The target was a MarR family transcriptional regulator from Streptomyces.

Target sequence: MITPTKGIAPDRCLLAVGAQVLLQLDEPRSVSQTWARLKTWRAGHGHSSPVSFGWFVLALDVLYSMGAIELDQDILVARSMHAAPLER

Starting nanobody, numbered sequentially along its chain: EVQLVESGGGLVQPGGSLRLSCAASGRTFGIFAMGWFRQAPGQEREFVALITLRLGLKDYSDSAKGRFTISRDNAKNTVYLQMNSLKPEDTGVYFCAAQDRASVDFDYWGQGTQVTVSS

Structure prediction before any mutation:
Amino acid sequence: MITPTKGIAPDRCLLAVGAQVLLQLDEPRSVSQTWARLKTWRAGHGHSSPVSFGWFVLALDVLYSMGAIELDQDILVARSMHAAPLER
Amino acid sequence: EVQLVESGGGLVQPGGSLRLSCAASGRTFGIFAMGWFRQAPGQEREFVALITLRLGLKDYSDSAKGRFTISRDNAKNTVYLQMNSLKPEDTGVYFCAAQDRASVDFDYWGQGTQVTVSS
């Protein structure tokens, strides 16, 4: 389980960032397109706390480990978590 | 519980190259990312580079882009920082760091390896 670090706003929590990333993947998108959309989305939804690109890529790794996304040749695709790999 | 050991630091002339290594041992199963930070005398520790361990995604500081490359050896829980075109401002202690999946920050830190770039 990933938990927020003390002093980090809830919307900057790695799990929270991951959920926001999934909102950007209504269709397959490149890593860079997804990042650009996330930044715009956060600005438009009152999230004043900055999220670094490093946090974004960490969030992607978490989502992948949960079976929530796949990355194929720079294209991120959201996946159903009920079909997550059983052997991972 | 995770131990990080850096190596590869040293004295190098401007324009030169160094390759830093960081070997992780112990309970490494839960490590999500590894990276490098550096600290010059009298300065705060600053981010240099990271690599995520499942997807292999990378991020670099502005000062590292184009000159430094982070990579990993999947079989050995080891990450490398190839530093090219070194400048005197790159001088400092370079720390390896690792992020556990139970935390959103880098929880494990090595002892650091000195990099000195002097003409």
């Amino acid at each position: 389980m990933i938990t927020p670090t003390k002093g980090i706003a809830p919307d900057r929590c790695l799990l929270a960032v991951g959920a926001q990333v999934l909102l950007q993947l209504d269709e397959p998108r490149s890593v860079s397109q997804t990042w650009a959309r996330l930044k715009t989305w956060r600005a438009g939804h009152g999230h004043s706390s900055p999220v670094s690109f490093g946090w974004f890529v960490l969030a992607l790794d978490v989502l992948y480990s949960m079976g929530a996304i796949e990355l194929d040749q720079d294209i991120l695709v959201a996946r159903s978590m009920h079909a997550a790999p059983l052997e991972r | 519980e995770v131990q990080l050991v850096e190596s590869g630091g040293g004295l190098v002339q401007p324009g030169g190259s160094l390759r830093l290594s960081c070997a992780a041992s112990g309970r490494t199963f839960g490590i999500f990312a590894m990276g490098w930070f550096r600290q010059a005398p009298g300065q705060e520790r600053e981010f240099v580079a990271l690599i995520t361990l499942r997807l292999g995604l990378k991020d670099y500081s502005d000062s590292a882009k184009g000159r430094f490359t982070i990579s990993r050896d999947n079989a050995k829980n080891t990450v490398y920082l190839q530093m090219n075109s070194l400048k005197p401002e790159d001088t400092g202690v370079y720390f390896c760091a690792a992020q556990d999946r139970a935390s959103v920050d880098f929880d494990y830190w090595g002892q650091g390896t000195q990099v000195t770039v002097s003409s």

Every gain, loss or tie described here, like every structure, was computed rather than measured.

## Variant 1

The edit p.Asp59Asn removed a negative charge from the binder's CDR2. The starting design, the first incumbent, could not be placed reliably on the target, so none of its residues had known partners. The variant ranked lower, and its placement was also uncertain.

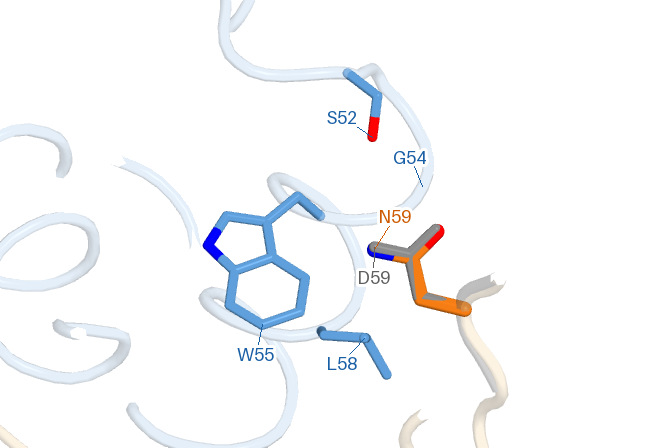
The p.Asp59Asn site with target Ser52, Gly54, Trp55 and Leu58, the old binder overlaid on the new pose (old side chain gray, new orange, target blue). Each close-up shows one of several predicted models, with close polar atoms joined by dashes; some don't hold up in repeat predictions, and the text doesn't count them.

## Variant 2

In CDR2, p.Thr52Ile traded a hydroxyl with no assignable partner for more hydrocarbon. Computed binding went down. No dependable pose emerged to explain why.

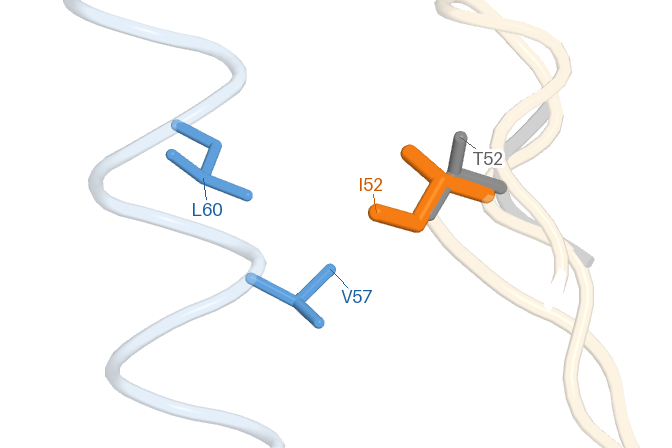
Overlay of p.Thr52Ile with target Val57 and Leu60.

## Variant 3

With p.Leu50Thr, a CDR2 leucine of unknown contacts became smaller and more polar. Predicted affinity was lower, and the docking stayed unresolved.

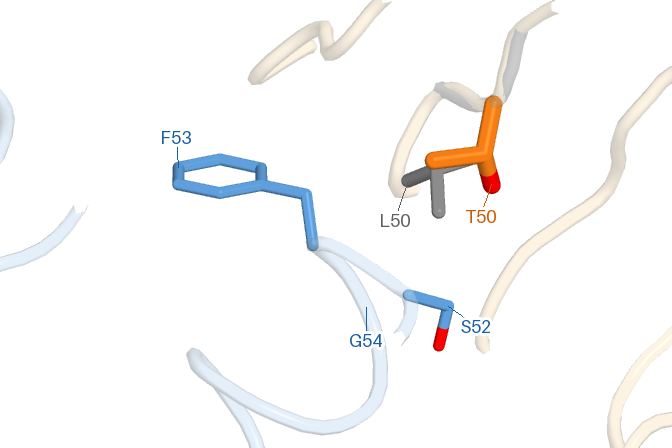
Overlay of p.Leu50Thr with target Ser52, Phe53 and Gly54.

## Variant 4

The edit p.Thr52Lys put a long, positive side chain in place of the same unplaced threonine. It ranked lower, with no trustworthy pose. Neither a hydrophobic nor a charged replacement had helped here.

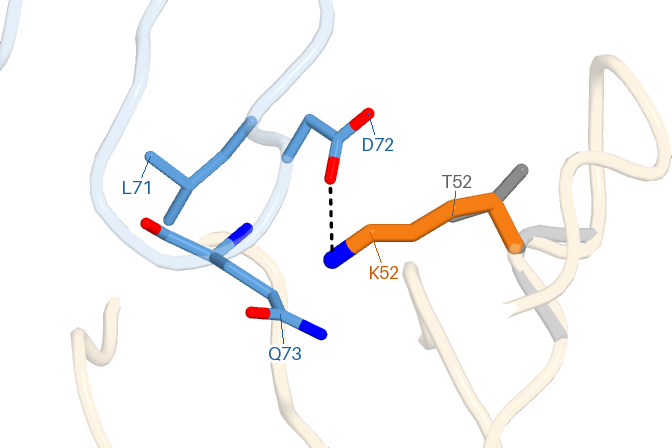
Overlay of p.Thr52Lys with target Leu71, Asp72 and Gln73.

## Variant 5

Another CDR2 leucine without established contacts gave way to a charged residue in p.Leu55Arg. Computed binding fell. The complex remained too uncertain to interpret.

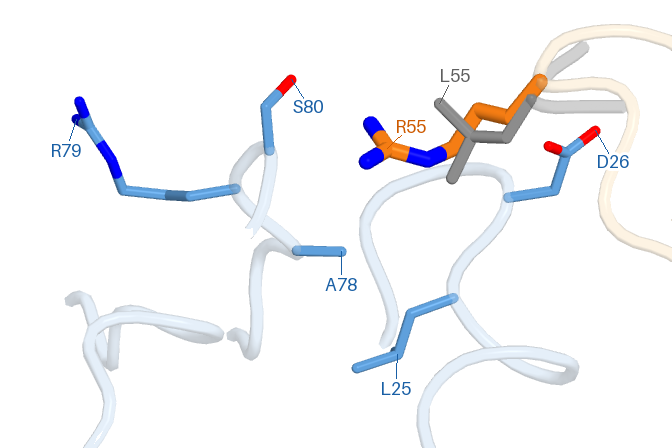
Overlay of p.Leu55Arg with target Leu25, Asp26 and Arg79.

## Variant 6

The edit p.Leu50Ser cut the unplaced leucine down to a small hydroxyl side chain. This variant ranked lower and found no settled pose. Both small polar replacements had lost, suggesting that hydrophobic bulk was useful at this position.

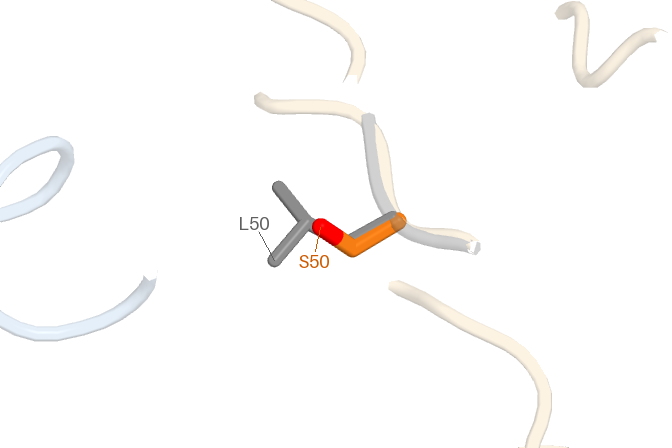
Overlay of p.Leu50Ser, with no target residue near enough to draw.

## Variant 7

Two CDR3 residues with undefined contacts were enlarged in p.Ala102Trp/p.Val104Leu. Predicted affinity was lower. The pose was still unreliable, and the two edits could not be judged separately.

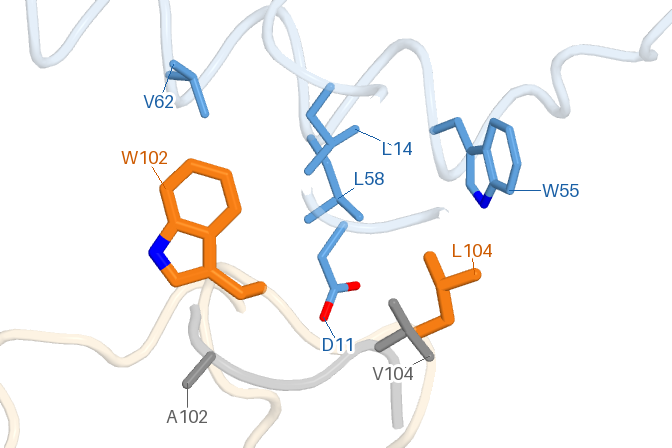
Overlay of p.Ala102Trp/p.Val104Leu with target Asp11, Leu14, Trp55, Leu58 and Val62.

## Variant 8

The edit p.Asp59Arg reversed the charge of the CDR2 aspartate, whose partners were still unknown. Computed binding dropped, again without a credible pose to supply a reason.

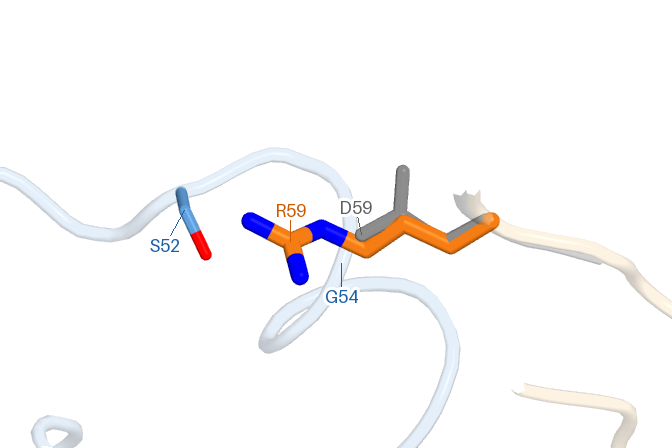
Overlay of p.Asp59Arg with target Ser52 and Gly54.

## Variant 9

In CDR3, p.Ala102Leu lengthened an alanine that had no defined contacts. The variant ranked higher and became the incumbent.

The binder now had an interpretable pose. Leu102 lay against target Asp11 and Val62 and made a main-chain hydrogen bond with Asp11. Its branched hydrocarbon probably reached surface that alanine could not, helping to seat the loop.

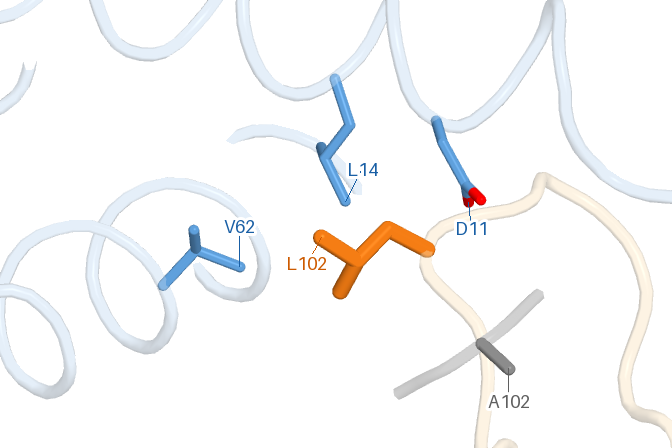
Overlay of p.Ala102Leu with target Asp11, Leu14 and Val62.

## Variant 10

The pair p.Phe32Asn/p.Gln99Asn replaced a CDR1 ring that rested on target Val62 and shortened a CDR3 amide that touched target Leu58. Computed binding went up sharply, and both edits were carried forward.

The pose shifted. Asn32 only grazed target Leu58, Asp61 and Val62, while Asn99 kept the Leu58 contact. Binder Leu102 and Val104 gained backbone-to-backbone hydrogen bonds with target Leu14 and Arg12, respectively, and Val104 also leaned on Arg12. Binder Thr52 lost contact with Leu58, as did Leu102 with Val62. The smaller side chains may have let CDR3 pair with the target's main chain, though neither edit could be credited alone.

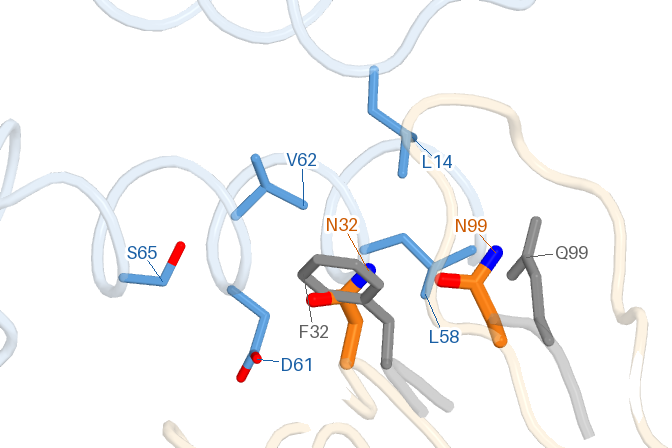
The p.Phe32Asn/p.Gln99Asn sites with target Leu14, Leu58, Asp61, Val62 and Ser65.

## Variant 11

The edit p.Leu55Ala truncated a CDR2 leucine that nestled among target Leu60, Asp61, Tyr64 and Leu71, with its backbone hydrogen-bonded to Asp61. Predicted affinity was far lower.

The binder could no longer be placed reliably. A methyl group probably could not fill this largely hydrophobic patch, which suggested that leucine was an anchor. The earlier loss with arginine was consistent with a preference for hydrocarbon here.

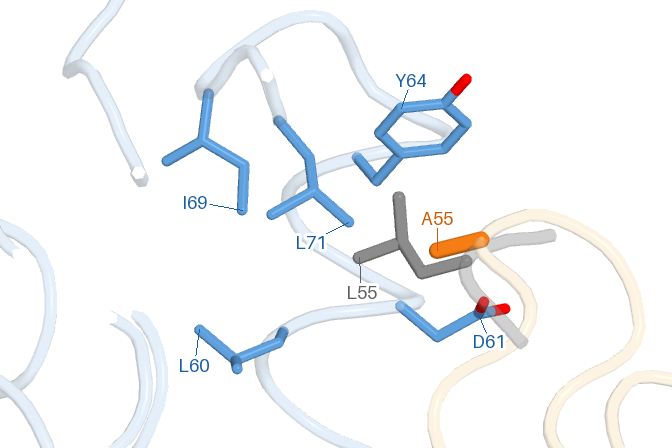
The p.Leu55Ala site with target Leu60, Asp61, Tyr64, Ile69 and Leu71.

## Variant 12

In CDR2, p.Lys58Thr replaced a lysine that only brushed target Phe53. Computed binding was essentially unchanged, and the incumbent stayed. Threonine made the same glancing contact, so neither length nor charge seemed to matter much.

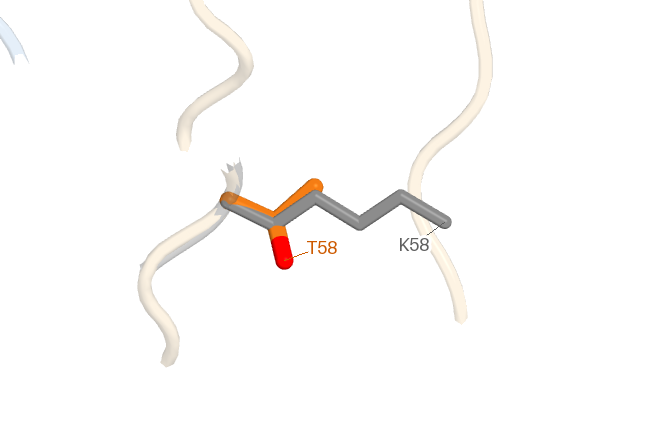
The p.Lys58Thr site, with no target residue near enough to draw.

## Variant 13

The edit p.Ala33Thr added a branched, polar side chain in CDR1, where alanine sat against target Leu58. The variant ranked far lower. Its pose became uncertain, perhaps because the space beside Leu58 held little more than a methyl group.

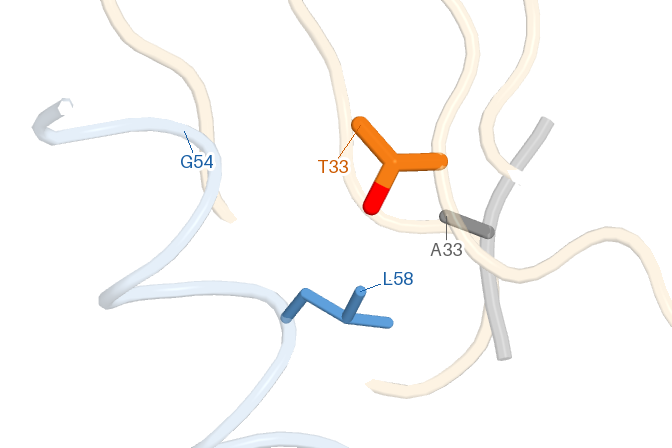
The p.Ala33Thr site with target Gly54 and Leu58.

## Variant 14

With p.Arg101Gly, CDR3 lost a large, positive side chain that had only skimmed target Leu14. Predicted affinity was higher, making this the new incumbent.

Gly101 made just faint contact with Leu14 and Val62, and the gains lay elsewhere. Binder Asn32 and Arg54 formed hydrogen bonds to the backbone of target Leu58 and Asp61, respectively, and Thr52 regained its contact with Leu58. Leu102 lost contact with target Leu15. Less bulk or more loop flexibility probably let CDR1 and CDR2 settle onto the target helix.

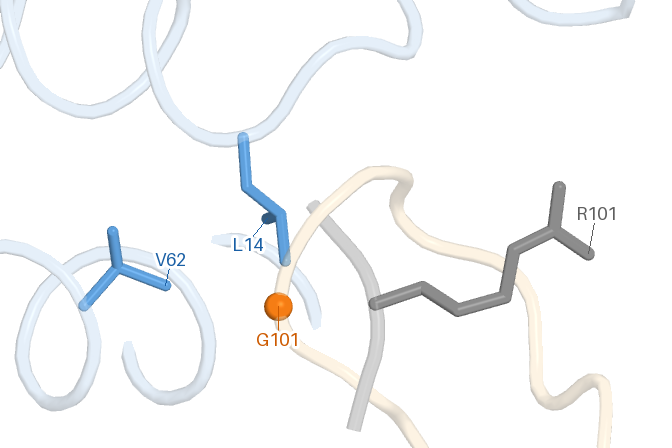
The p.Arg101Gly site with target Leu14 and Val62.

## Variant 15

The edit p.Ala33Phe introduced an aromatic ring where alanine now lightly touched target Leu58. Computed binding went down steeply, and no dependable pose remained. With both a polar and a hydrophobic enlargement doing badly, size was the likeliest problem.

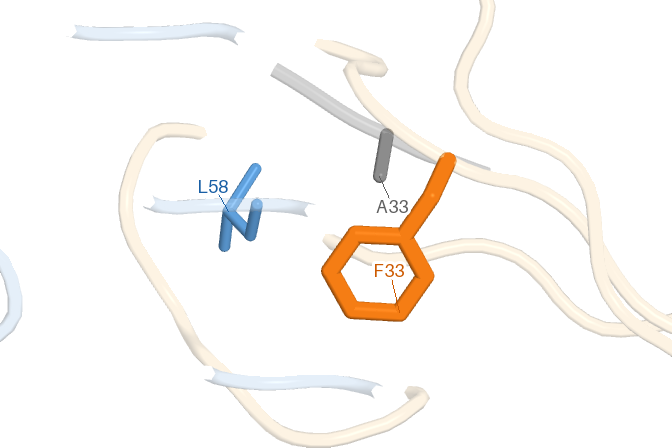
The p.Ala33Phe site with target Leu58.

## Variant 16

Next came p.Asp59Asn/p.Gly101Thr. Asp59 had lain against target Phe53 and Gly54, hydrogen-bonding to the Gly54 backbone, while Gly101 had grazed Leu14 and Val62. The variant ranked lower.

Asn59 kept both contacts but lost the hydrogen bond, and Thr101 brushed only Leu14. Binder Asn32 lost its hydrogen bond to target Leu58, and Thr52 and Phe106 drew away from that leucine, although Leu102 regained Leu15. Either edit could have contributed: an amide is a weaker acceptor than a carboxylate, and threonine partly reversed the rearrangement seen with glycine.

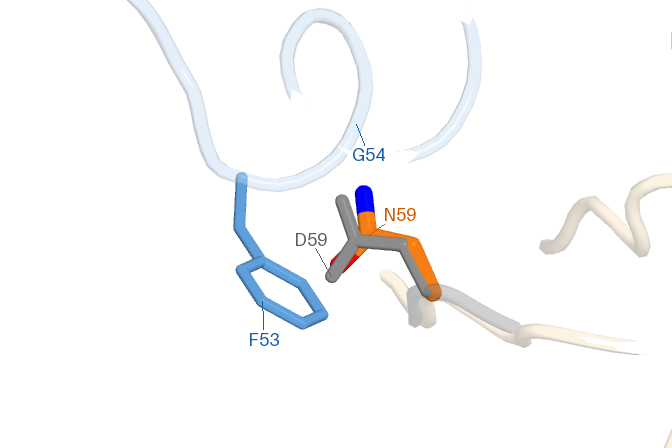
The p.Asp59Asn site with target Phe53 and Gly54.

## Variant 17

The edit p.Lys58Thr was tried on the Gly101 incumbent, where lysine still had only a marginal contact with target Phe53. Predicted affinity was about the same, and lysine was retained. Threonine again just grazed Phe53, as expected of a peripheral position.

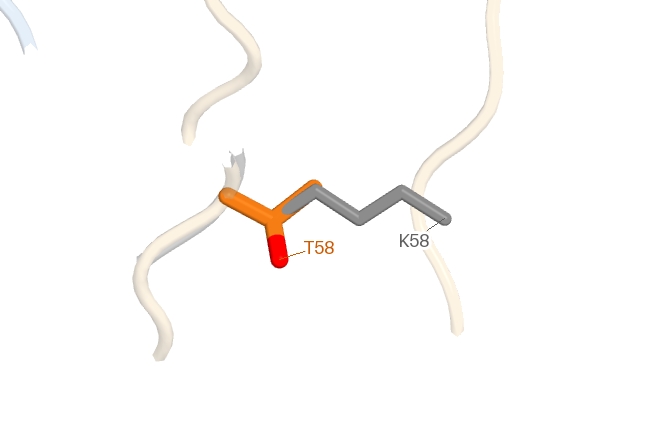
The p.Lys58Thr site, with no target residue within drawing range.

## Variant 18

In CDR3, p.Ser103Asn/p.Phe106Trp enlarged a serine that touched target Ile8 and a phenylalanine that rested on target Leu58. Computed binding fell a long way.

The binder adopted a different pose, with Asn103 faintly touching target Ser52 and Trp106 against Phe53. One or both larger side chains probably did not fit the previous arrangement.

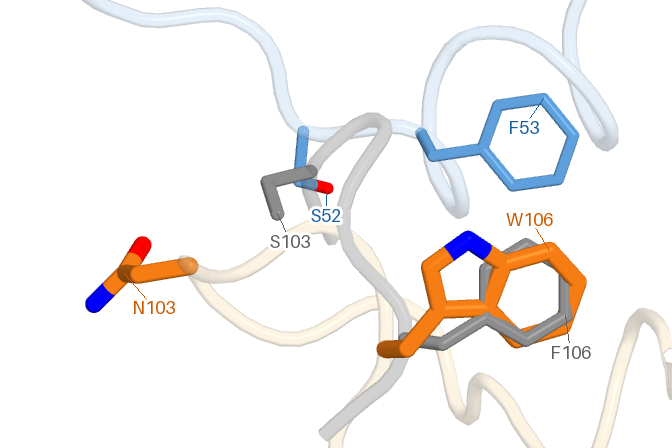
Overlay of p.Ser103Asn/p.Phe106Trp with target Ser52 and Phe53.

## Variant 19

The pair p.Asn32Phe/p.Asn99Ser restored the CDR1 ring and shortened a CDR3 side chain. Asn32 had hydrogen-bonded to the backbone of target Leu58, and Asn99 had lain against the same leucine. The variant ranked far lower.

Phe32 contacted target Asp61, Val62 and Ser65 but lacked that hydrogen bond, and Ser99 scarcely reached Leu58. Binder Thr52 lost Leu58, while Arg54 lost both its hydrogen bond to the Asp61 backbone and its contact with Ser65. The ring may have wedged CDR2 away from the helix, though the serine could have shared the blame.

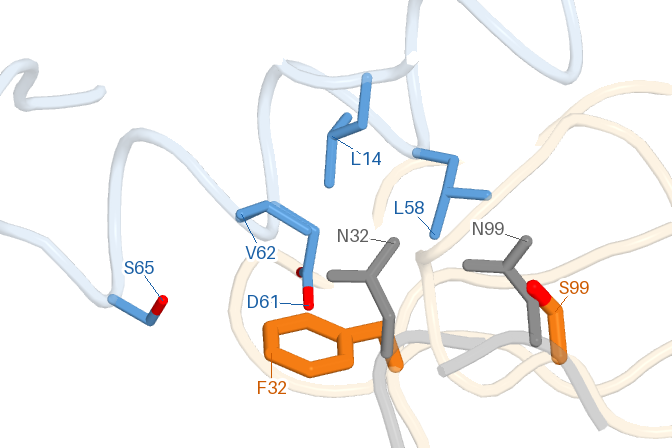
The p.Asn32Phe/p.Asn99Ser sites with target Leu14, Leu58, Asp61, Val62 and Ser65.

## The best design and what the target favors

Variant 14 was the best overall, carrying p.Phe32Asn/p.Gln99Asn/p.Arg101Gly/p.Ala102Leu. It ranked far higher than the start, and its interface was predicted with confidence.

Final sequence: EVQLVESGGGLVQPGGSLRLSCAASGRTFGINAMGWFRQAPGQEREFVALITLRLGLKDYSDSAKGRFTISRDNAKNTVYLQMNSLKPEDTGVYFCAANDGLSVDFDYWGQGTQVTVSS

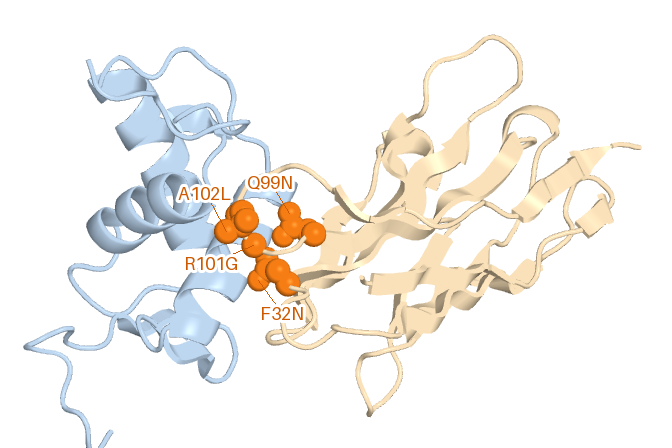
The final complex, with the target pale blue, the binder pale orange and side chains that differ from the start as orange spheres.

The predictions favored a binder that covered the target's helical surface from Phe53 to Ser65, with hydrocarbon on its hydrophobic patches and polar groups at its backbone and Asp61. In CDR2, Leu55 filled the patch formed by target Leu60, Tyr64 and Leu71, and Leu57 met Val57 and Leu60. Thr52 hydrogen-bonded to target Asp61, Arg54 formed a salt bridge with it, and Asp59 bonded to the Gly54 backbone. Around target Leu58, the preferred set was compact Asn32, Ala33 and Asn99, together with aromatic Phe106.

CDR3 held a second region through main-chain hydrogen bonds, from Leu102 to target Leu14 and from Val104 to Arg12. Val104 also contacted Leu14 and Trp55, Asp105 formed a salt bridge with Arg12, and Ser103 touched Ile8. Glycine was favored at binder position 101, whereas position 58 accepted lysine or threonine equally.

The predictions argued most clearly against enlarging binder Ala33 or shrinking Leu55. They also disfavored enlarging positions 103 and 106 together, and pairing a ring at 32 with serine at 99. On weaker evidence, from designs without reliable poses, they discouraged small polar residues at 50, isoleucine or lysine at 52, arginine at 55, and loss of the acid at 59.